The surface this antibody Fv must recognize is crowded with charge. Acidic and basic side chains sit close together on a helix, and beside them a loop offers a glycine, an aromatic ring and a small polar residue. A binder has to give each charge a suitable partner without placing like charges together, and still fit closely against the loop. The target is a heavy-metal-associated domain protein, a member of a family of small folds best known for carrying metal ions.

Every structure and every effect on binding described here is calculated, not measured. Whether any of these antibodies binds in reality is unknown.

Target sequence: MTEKTTLVINDMTCNHCVGTVRKAIEDALPGAQVDVDLATHRVSFTGDRSKAEDAIREAGYTPEAA

Starting Fv, VH and VL: VH: QVQLQESGPGLVKPSETLSLTCTVSGGSNLFSRQALGWIRQPPGKGLEWIGSIDFNRITNYNPSLKSRVTISVDTSKNQFSLKMNSMTAADTAVYYCARIHPKFDPLLGRYIPSEILYWGQGTLVTVSS VL: QSALTQPPSVSGAPGQRVAISCTGSSAIFGAGRSIHWYQQLPRTAPKLLIYGSTSRRSGVPDRFSGSQSGTSASLVITGLQPEDEADYFCQSFDSSLNALVFGTGTKVTVL

Residues are numbered sequentially along each chain as shown, not by an antibody scheme. Both VL and the target have an Arg57, so the chain is always given.

The site's acids are target Asp11, Glu53, Asp54 and Glu58; its bases are Lys51 and Arg57. In the starting model, VH Arg33 forms a salt bridge with target Asp11, VH Glu115 pairs with target Arg57, and VL Arg57 pairs with target Asp54 and Glu58. VH His101 lies along the loop, touching target Gly60, Tyr61 and Thr62. This Fv is the first template.

## Variant 1: VH Arg99His

The substitution is Arg99His in CDR-H3 of VH. Predicted affinity is essentially unchanged, so the template stays as it is. Arg99 hydrogen-bonds through its side chain to the backbone of target Glu58, whereas His99 only grazes that residue. The contacts don't explain why losing this bond costs nothing in the prediction.

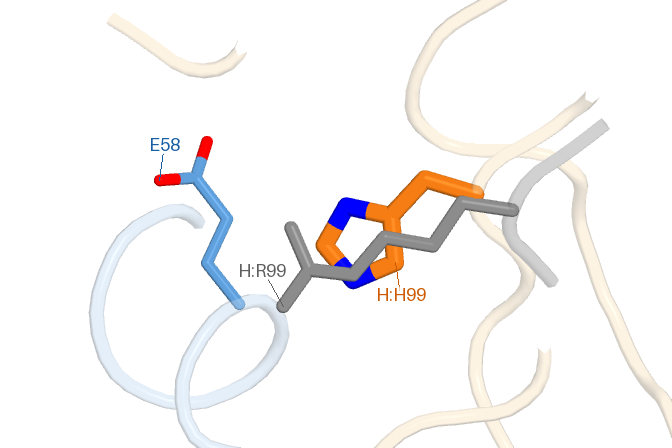
VH Arg99His beside target Glu58, with the old side chain in gray, the new one in orange and the target residue in blue. The close-ups each come from a single predicted structure, whose polar contacts are dashed; the text counts only contacts that most of the models share.

## Variant 2: VH Leu117Ile

Here Leu117, also in CDR-H3 of VH, becomes Ile. Predicted affinity is higher, and this variant becomes the template. Leu117 makes only slight contact with target Arg57 and Glu58; Ile117 lies firmly against Glu58. Leucine and isoleucine are equally greasy and equal in size, so side-chain shape is the likely difference. Elsewhere, the backbone of VL Arg56 gains a hydrogen bond to target Ser50, while VH His101 loses its contact with target Thr62.

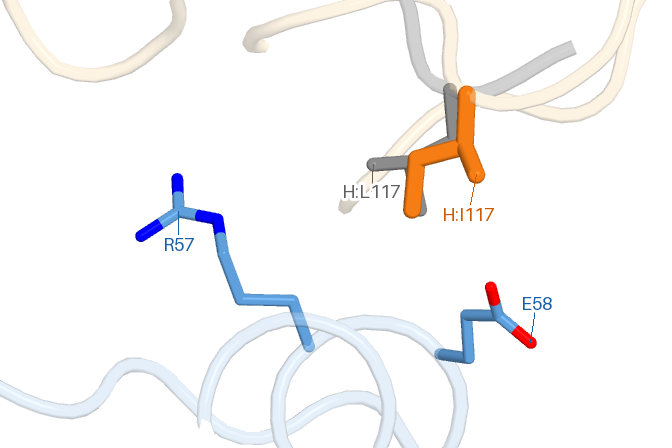
VH Leu117Ile near target Arg57 and Glu58.

## Variant 3: VH Glu115Arg

This substitution reverses a charge: Glu115 in CDR-H3 of VH becomes Arg. It is expected to hurt binding severely, and the template is kept. Glu115 forms a salt bridge with target Arg57. With Arg115, the model no longer settles on a trustworthy placement of the antibody, so there are no new contacts to interpret. A likely reason is repulsion, since two positive charges would now face each other.

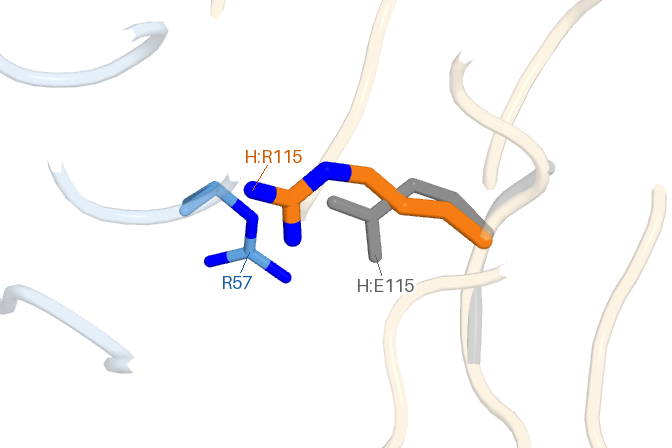
VH Glu115Arg near target Arg57, with the variant laid onto the earlier design's pose.

## Variant 4: VL Ser58Asn

In CDR-L2 of VL, Ser58 becomes Asn. The change is predicted to be neutral for affinity, and the template does not move. The backbone of Ser58 hydrogen-bonds to target Ser50 and Asp54, and the residue rests against Lys51. Asn58 keeps the backbone bond to Asp54 and the contact with Lys51, adds contact with Asp54, and gives up the bond to Ser50. The small gains and losses may simply offset each other.

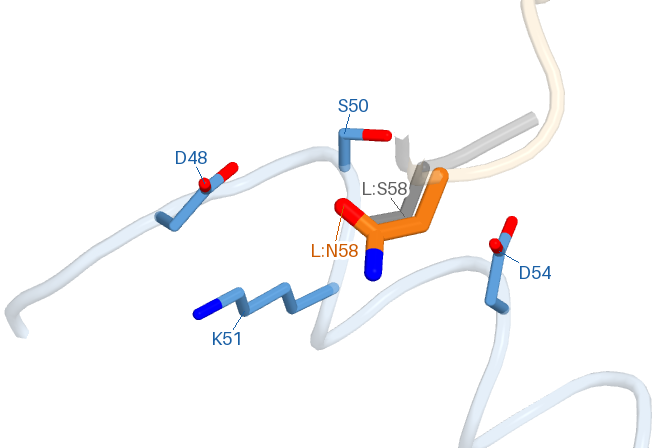
VL Ser58Asn near target Asp48, Ser50, Lys51 and Asp54.

## Variant 5: VL Arg57His

The next substitution is Arg57His, one position earlier in CDR-L2 of VL. Predicted affinity is lower, and the template is retained. VL Arg57 holds salt bridges with two target acids, Asp54 and Glu58; His57 makes only faint contact with Ser50 and Asp54. Histidine is shorter and usually carries little positive charge, which probably explains the loss. Nearby contacts weaken too, including that of VH Ile117 with target Glu58.

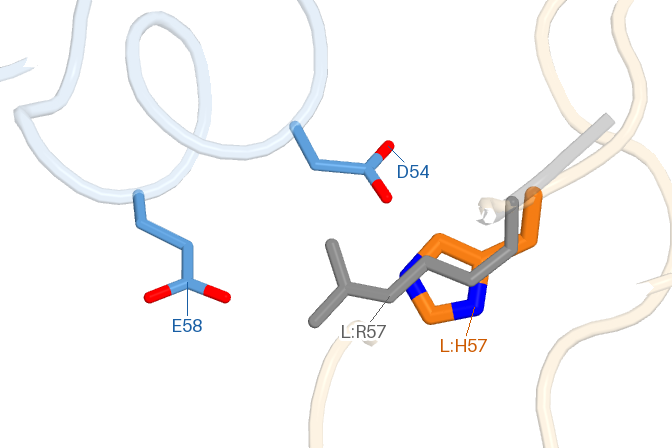
VL Arg57His near target Asp54 and Glu58.

## Variant 6: VH Arg33Tyr

Arg33, in CDR-H1 of VH, is replaced by Tyr. The prediction is a large drop in affinity, so the template carries on unaltered. Arg33 does several jobs: it forms a salt bridge with target Asp11, hydrogen-bonds to the backbone of Gly60, and lies against Gly60 and Tyr61. The Tyr33 model gives no reliable pose. Tyrosine is aromatic but uncharged, so it cannot replace the salt bridge, which is the probable cause.

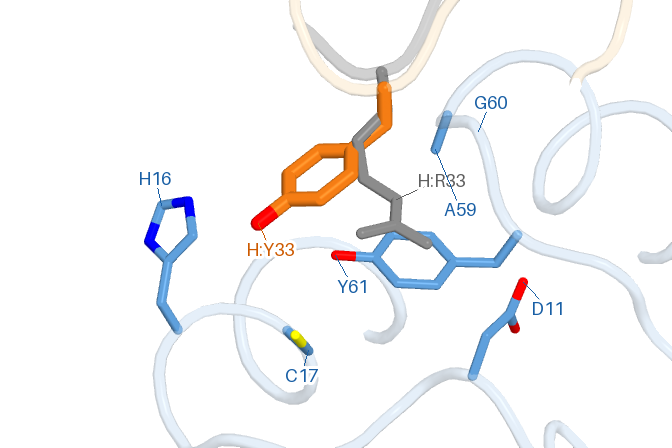
VH Arg33Tyr near target Asp11, His16, Cys17, Ala59, Gly60 and Tyr61.

## Variant 7: VH Tyr118Ile

Tyr118, at the end of CDR-H3 in VH, becomes Ile. This is expected to hurt, and the template remains in place. Tyr118 both hydrogen-bonds to target Glu58 and lies against it; Ile118 keeps no lasting contact with the target. An aliphatic side chain cannot hydrogen-bond to an acid, which likely accounts for the loss.

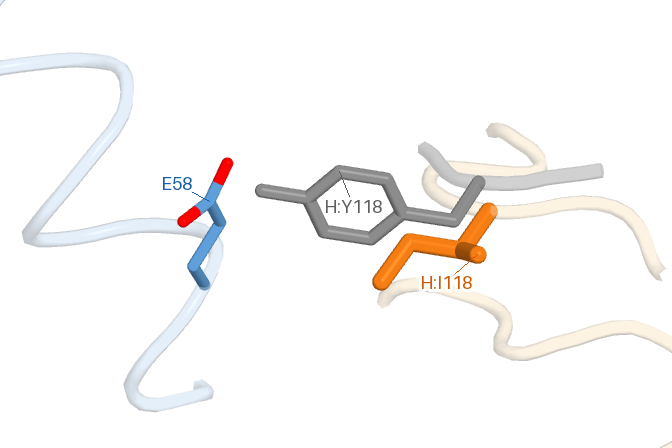
VH Tyr118Ile near target Glu58.

## Variant 8: VH Arg99His, on the current template

Arg99His in VH returns, this time alongside Ile117 instead of Leu117. Now predicted affinity is higher, and the variant becomes the template. Arg99 again gives up its hydrogen bond to the backbone of target Glu58, but His99 now rests against that residue rather than grazing it. VH His101 also regains contact with target Thr62, while VL Tyr51 loses a hydrogen bond to Asp54. The same substitution was neutral before, so its value seems to depend on its surroundings.

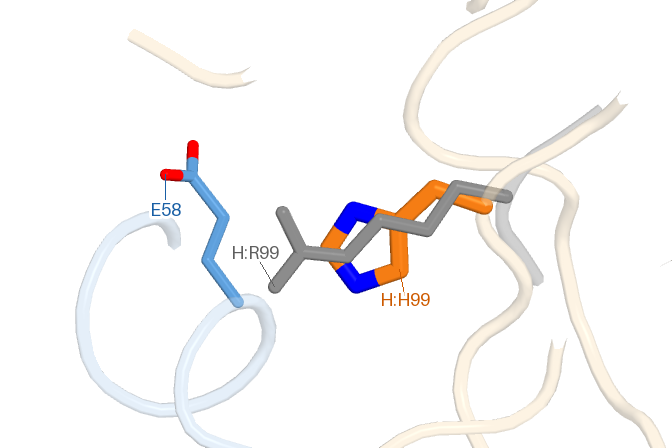
VH Arg99His near target Glu58, on the template carrying Ile117.

## Variant 9: VH Gln34Lys + Phe55Tyr

Two VH substitutions come together: Gln34Lys in CDR-H1 and Phe55Tyr in CDR-H2. The pair is predicted to lower affinity, and the template holds. Gln34 hydrogen-bonds through its side chain to the backbone of target Glu58, while Lys34 scarcely meets it. Position 55 has no steady target contact before or after. The lost bond at 34 is the visible change, but the two substitutions were not tested apart.

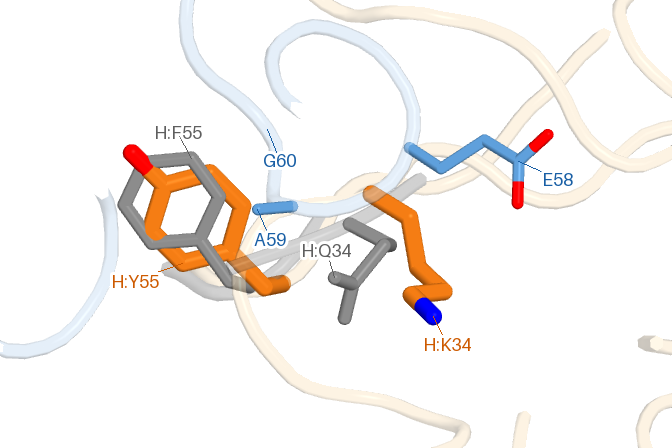
VH Gln34Lys and Phe55Tyr, with target Glu58, Ala59 and Gly60.

## Variant 10: VH Tyr118Lys + VL Arg57His

This variant joins VH Tyr118Lys to VL Arg57His. Predicted affinity falls sharply, leaving the template unchanged. Lys118 finds no stable partner on the target, so the hydrogen bond and close contact that Tyr118 makes with Glu58 are gone. VL His57 hydrogen-bonds to target Asp54 but forms neither of the salt bridges that VL Arg57 makes with Asp54 and Glu58. VL Arg57His was already unfavorable alone on an earlier template; the share due to Tyr118Lys is unknown.

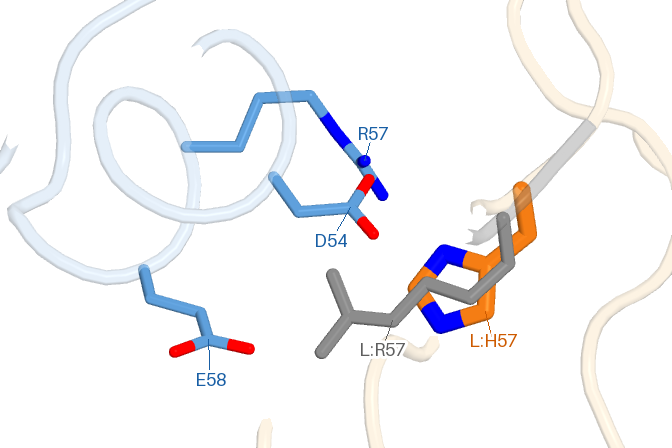
VL Arg57His near target Asp54, Arg57 and Glu58.

## Variant 11: VH Pro102Gln + Ile117Val

Both substitutions lie in CDR-H3 of VH: Pro102Gln and Ile117Val. Together they are expected to hurt badly, and the template stands. Pro102 has only marginal contact with target Gly60 and Thr62, while Ile117 lies against Arg57 and Glu58. The variant yields no dependable pose. Valine is smaller than isoleucine and proline is unusually rigid, so either change could matter, and the contacts cannot say which does.

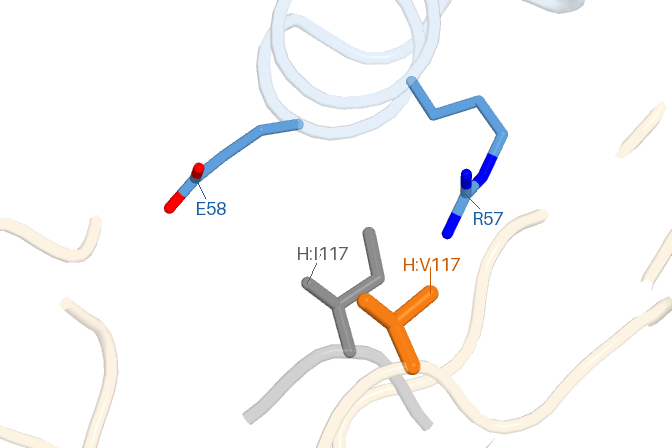
VH Ile117Val near target Arg57 and Glu58.

## Variant 12: VH Ile117Arg + Tyr118Arg

Two neighboring CDR-H3 residues of VH both become arginine: Ile117Arg and Tyr118Arg. Predicted affinity is higher, and this variant becomes the template. Arg117 forms salt bridges with target Asp54 and Glu58, hydrogen-bonds to the backbone of Asp54, and still lies against Arg57 and Glu58. Arg118 exchanges Tyr118's hydrogen bond and packing for a salt bridge with Glu58. Arg117 does sit near the like-charged target Arg57, but pairing with the acids probably outweighs that. The two arginines were not tested separately.

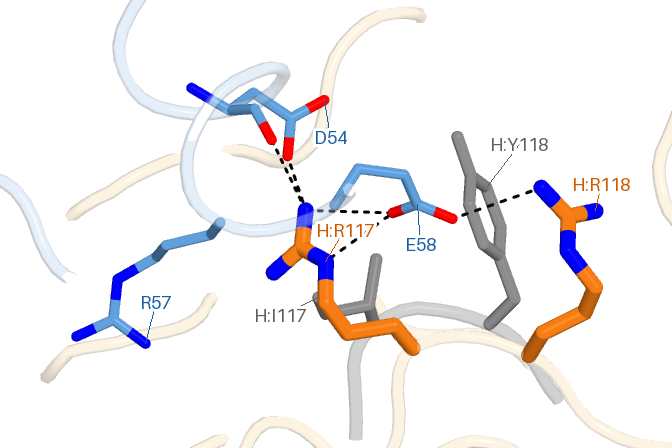
VH Ile117Arg and Tyr118Arg near target Asp54, Arg57 and Glu58.

## Variant 13: VH Arg33Thr

Arg33 in CDR-H1 of VH is changed again, now to Thr. A large loss of predicted affinity follows, and the template is not replaced. The salt bridge with target Asp11, the hydrogen bond to the backbone of Gly60 and the contact with Tyr61 all vanish. Thr33 merely brushes Glu58, Ala59 and Gly60. It is short and uncharged, so it likely cannot do arginine's work.

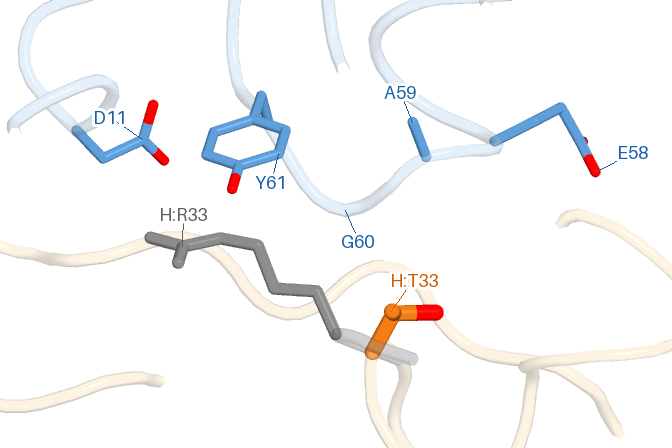
VH Arg33Thr near target Asp11, Glu58, Ala59, Gly60 and Tyr61.

## Variant 14: VL Tyr51Glu + Ser58Thr

The VL substitutions here are Tyr51Glu, in the framework, and Ser58Thr, in CDR-L2. The pair is expected to hurt severely, so the template persists. Tyr51 hydrogen-bonds to the backbone of target Asp54 and lies against Asp54 and Arg57; Ser58 hydrogen-bonds to Asp54 through both backbone and side chain. The variant has no convincing pose. Glu51 would bring negative charge close to an acid, a plausible cause, though Ser58Thr cannot be ruled out.

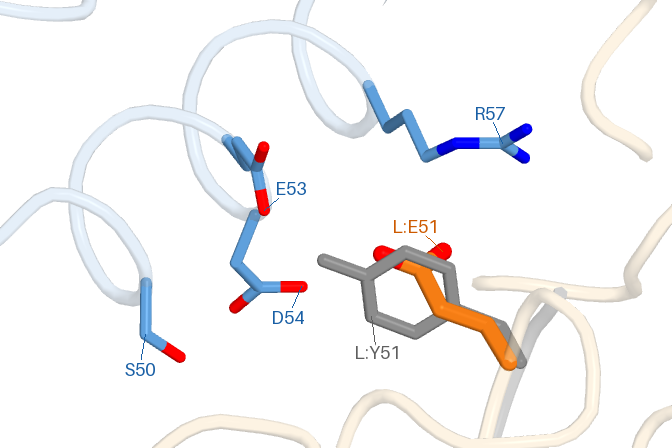
VL Tyr51Glu near target Ser50, Glu53, Asp54 and Arg57, with the variant laid onto the earlier design's pose.

## Variant 15: VL Ser58Lys

Ser58 in CDR-L2 of VL becomes Lys. Predicted affinity is about the same, and the template is left as it was. Both of Ser58's hydrogen bonds to target Asp54 disappear, and Lys58 touches that acid only lightly. The contacts offer no clear reason why this loss goes unpunished.

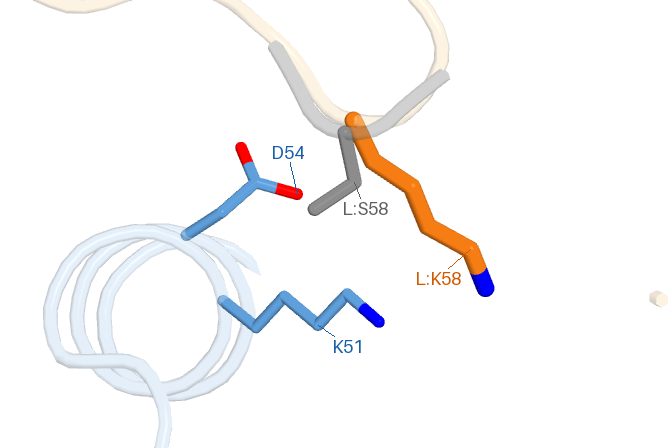
VL Ser58Lys near target Lys51 and Asp54.

## The final design

The best design overall is the template set by variant 12. It carries VH Arg99His, Ile117Arg and Tyr118Arg relative to the starting Fv, and its predicted affinity is far higher.

Final Fv, VH and VL: VH: QVQLQESGPGLVKPSETLSLTCTVSGGSNLFSRQALGWIRQPPGKGLEWIGSIDFNRITNYNPSLKSRVTISVDTSKNQFSLKMNSMTAADTAVYYCAHIHPKFDPLLGRYIPSEIRRWGQGTLVTVSS VL: QSALTQPPSVSGAPGQRVAISCTGSSAIFGAGRSIHWYQQLPRTAPKLLIYGSTSRRSGVPDRFSGSQSGTSASLVITGLQPEDEADYFCQSFDSSLNALVFGTGTKVTVL

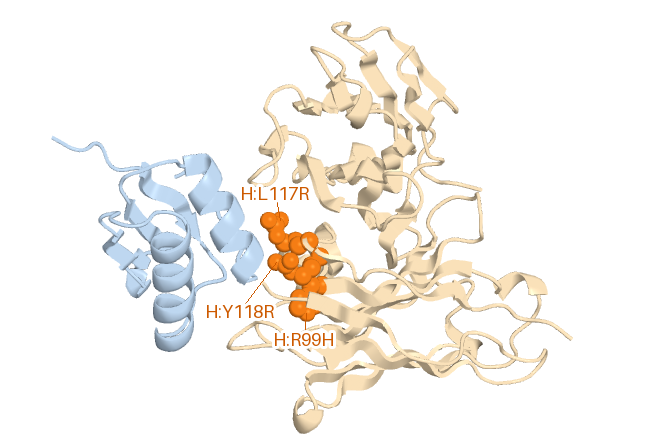
The whole final complex, with the target in pale blue, the binder in pale orange and the side chains that differ from the start as orange spheres.

## What this target wants from a binder

The predictions favor positive side chains facing the target's acids. VH Arg33 is the clearest case: it reaches Asp11 and the loop at Gly60 and Tyr61, and both Tyr and Thr there are predicted to cost a great deal. VL Arg57 pairs with Asp54 and Glu58, and His is a poor substitute.

VH 117 and 118 also face this acidic patch. Arginine at both is favored as a pair, although the share of each is unknown. At 118, Ile loses contact with the target, and Lys does too in a variant that also changed VL Arg57. Positive charge alone may therefore not be enough; the side chain has to engage Glu58.

Target Arg57 calls for the opposite charge. VH Glu115 supplies it, and reversing that charge is predicted to be very harmful. VH His101, never varied here, lies along the loop and is worth keeping.

Other positions call for more caution. VH Gln34 and VL Tyr51 both hydrogen-bond to the target's backbone, and the variants that changed them did worse, but always with a second substitution present. VH 99 accepts His, with a benefit that depends on its neighbors. VL 58 is tolerant: Ser, Asn and Lys are predicted to perform about equally, while Thr was never tested alone.

Above all, the predictions advise against removing the arginines that meet the acids, or placing a new positive charge against target Arg57 without an acid close enough to pair with it.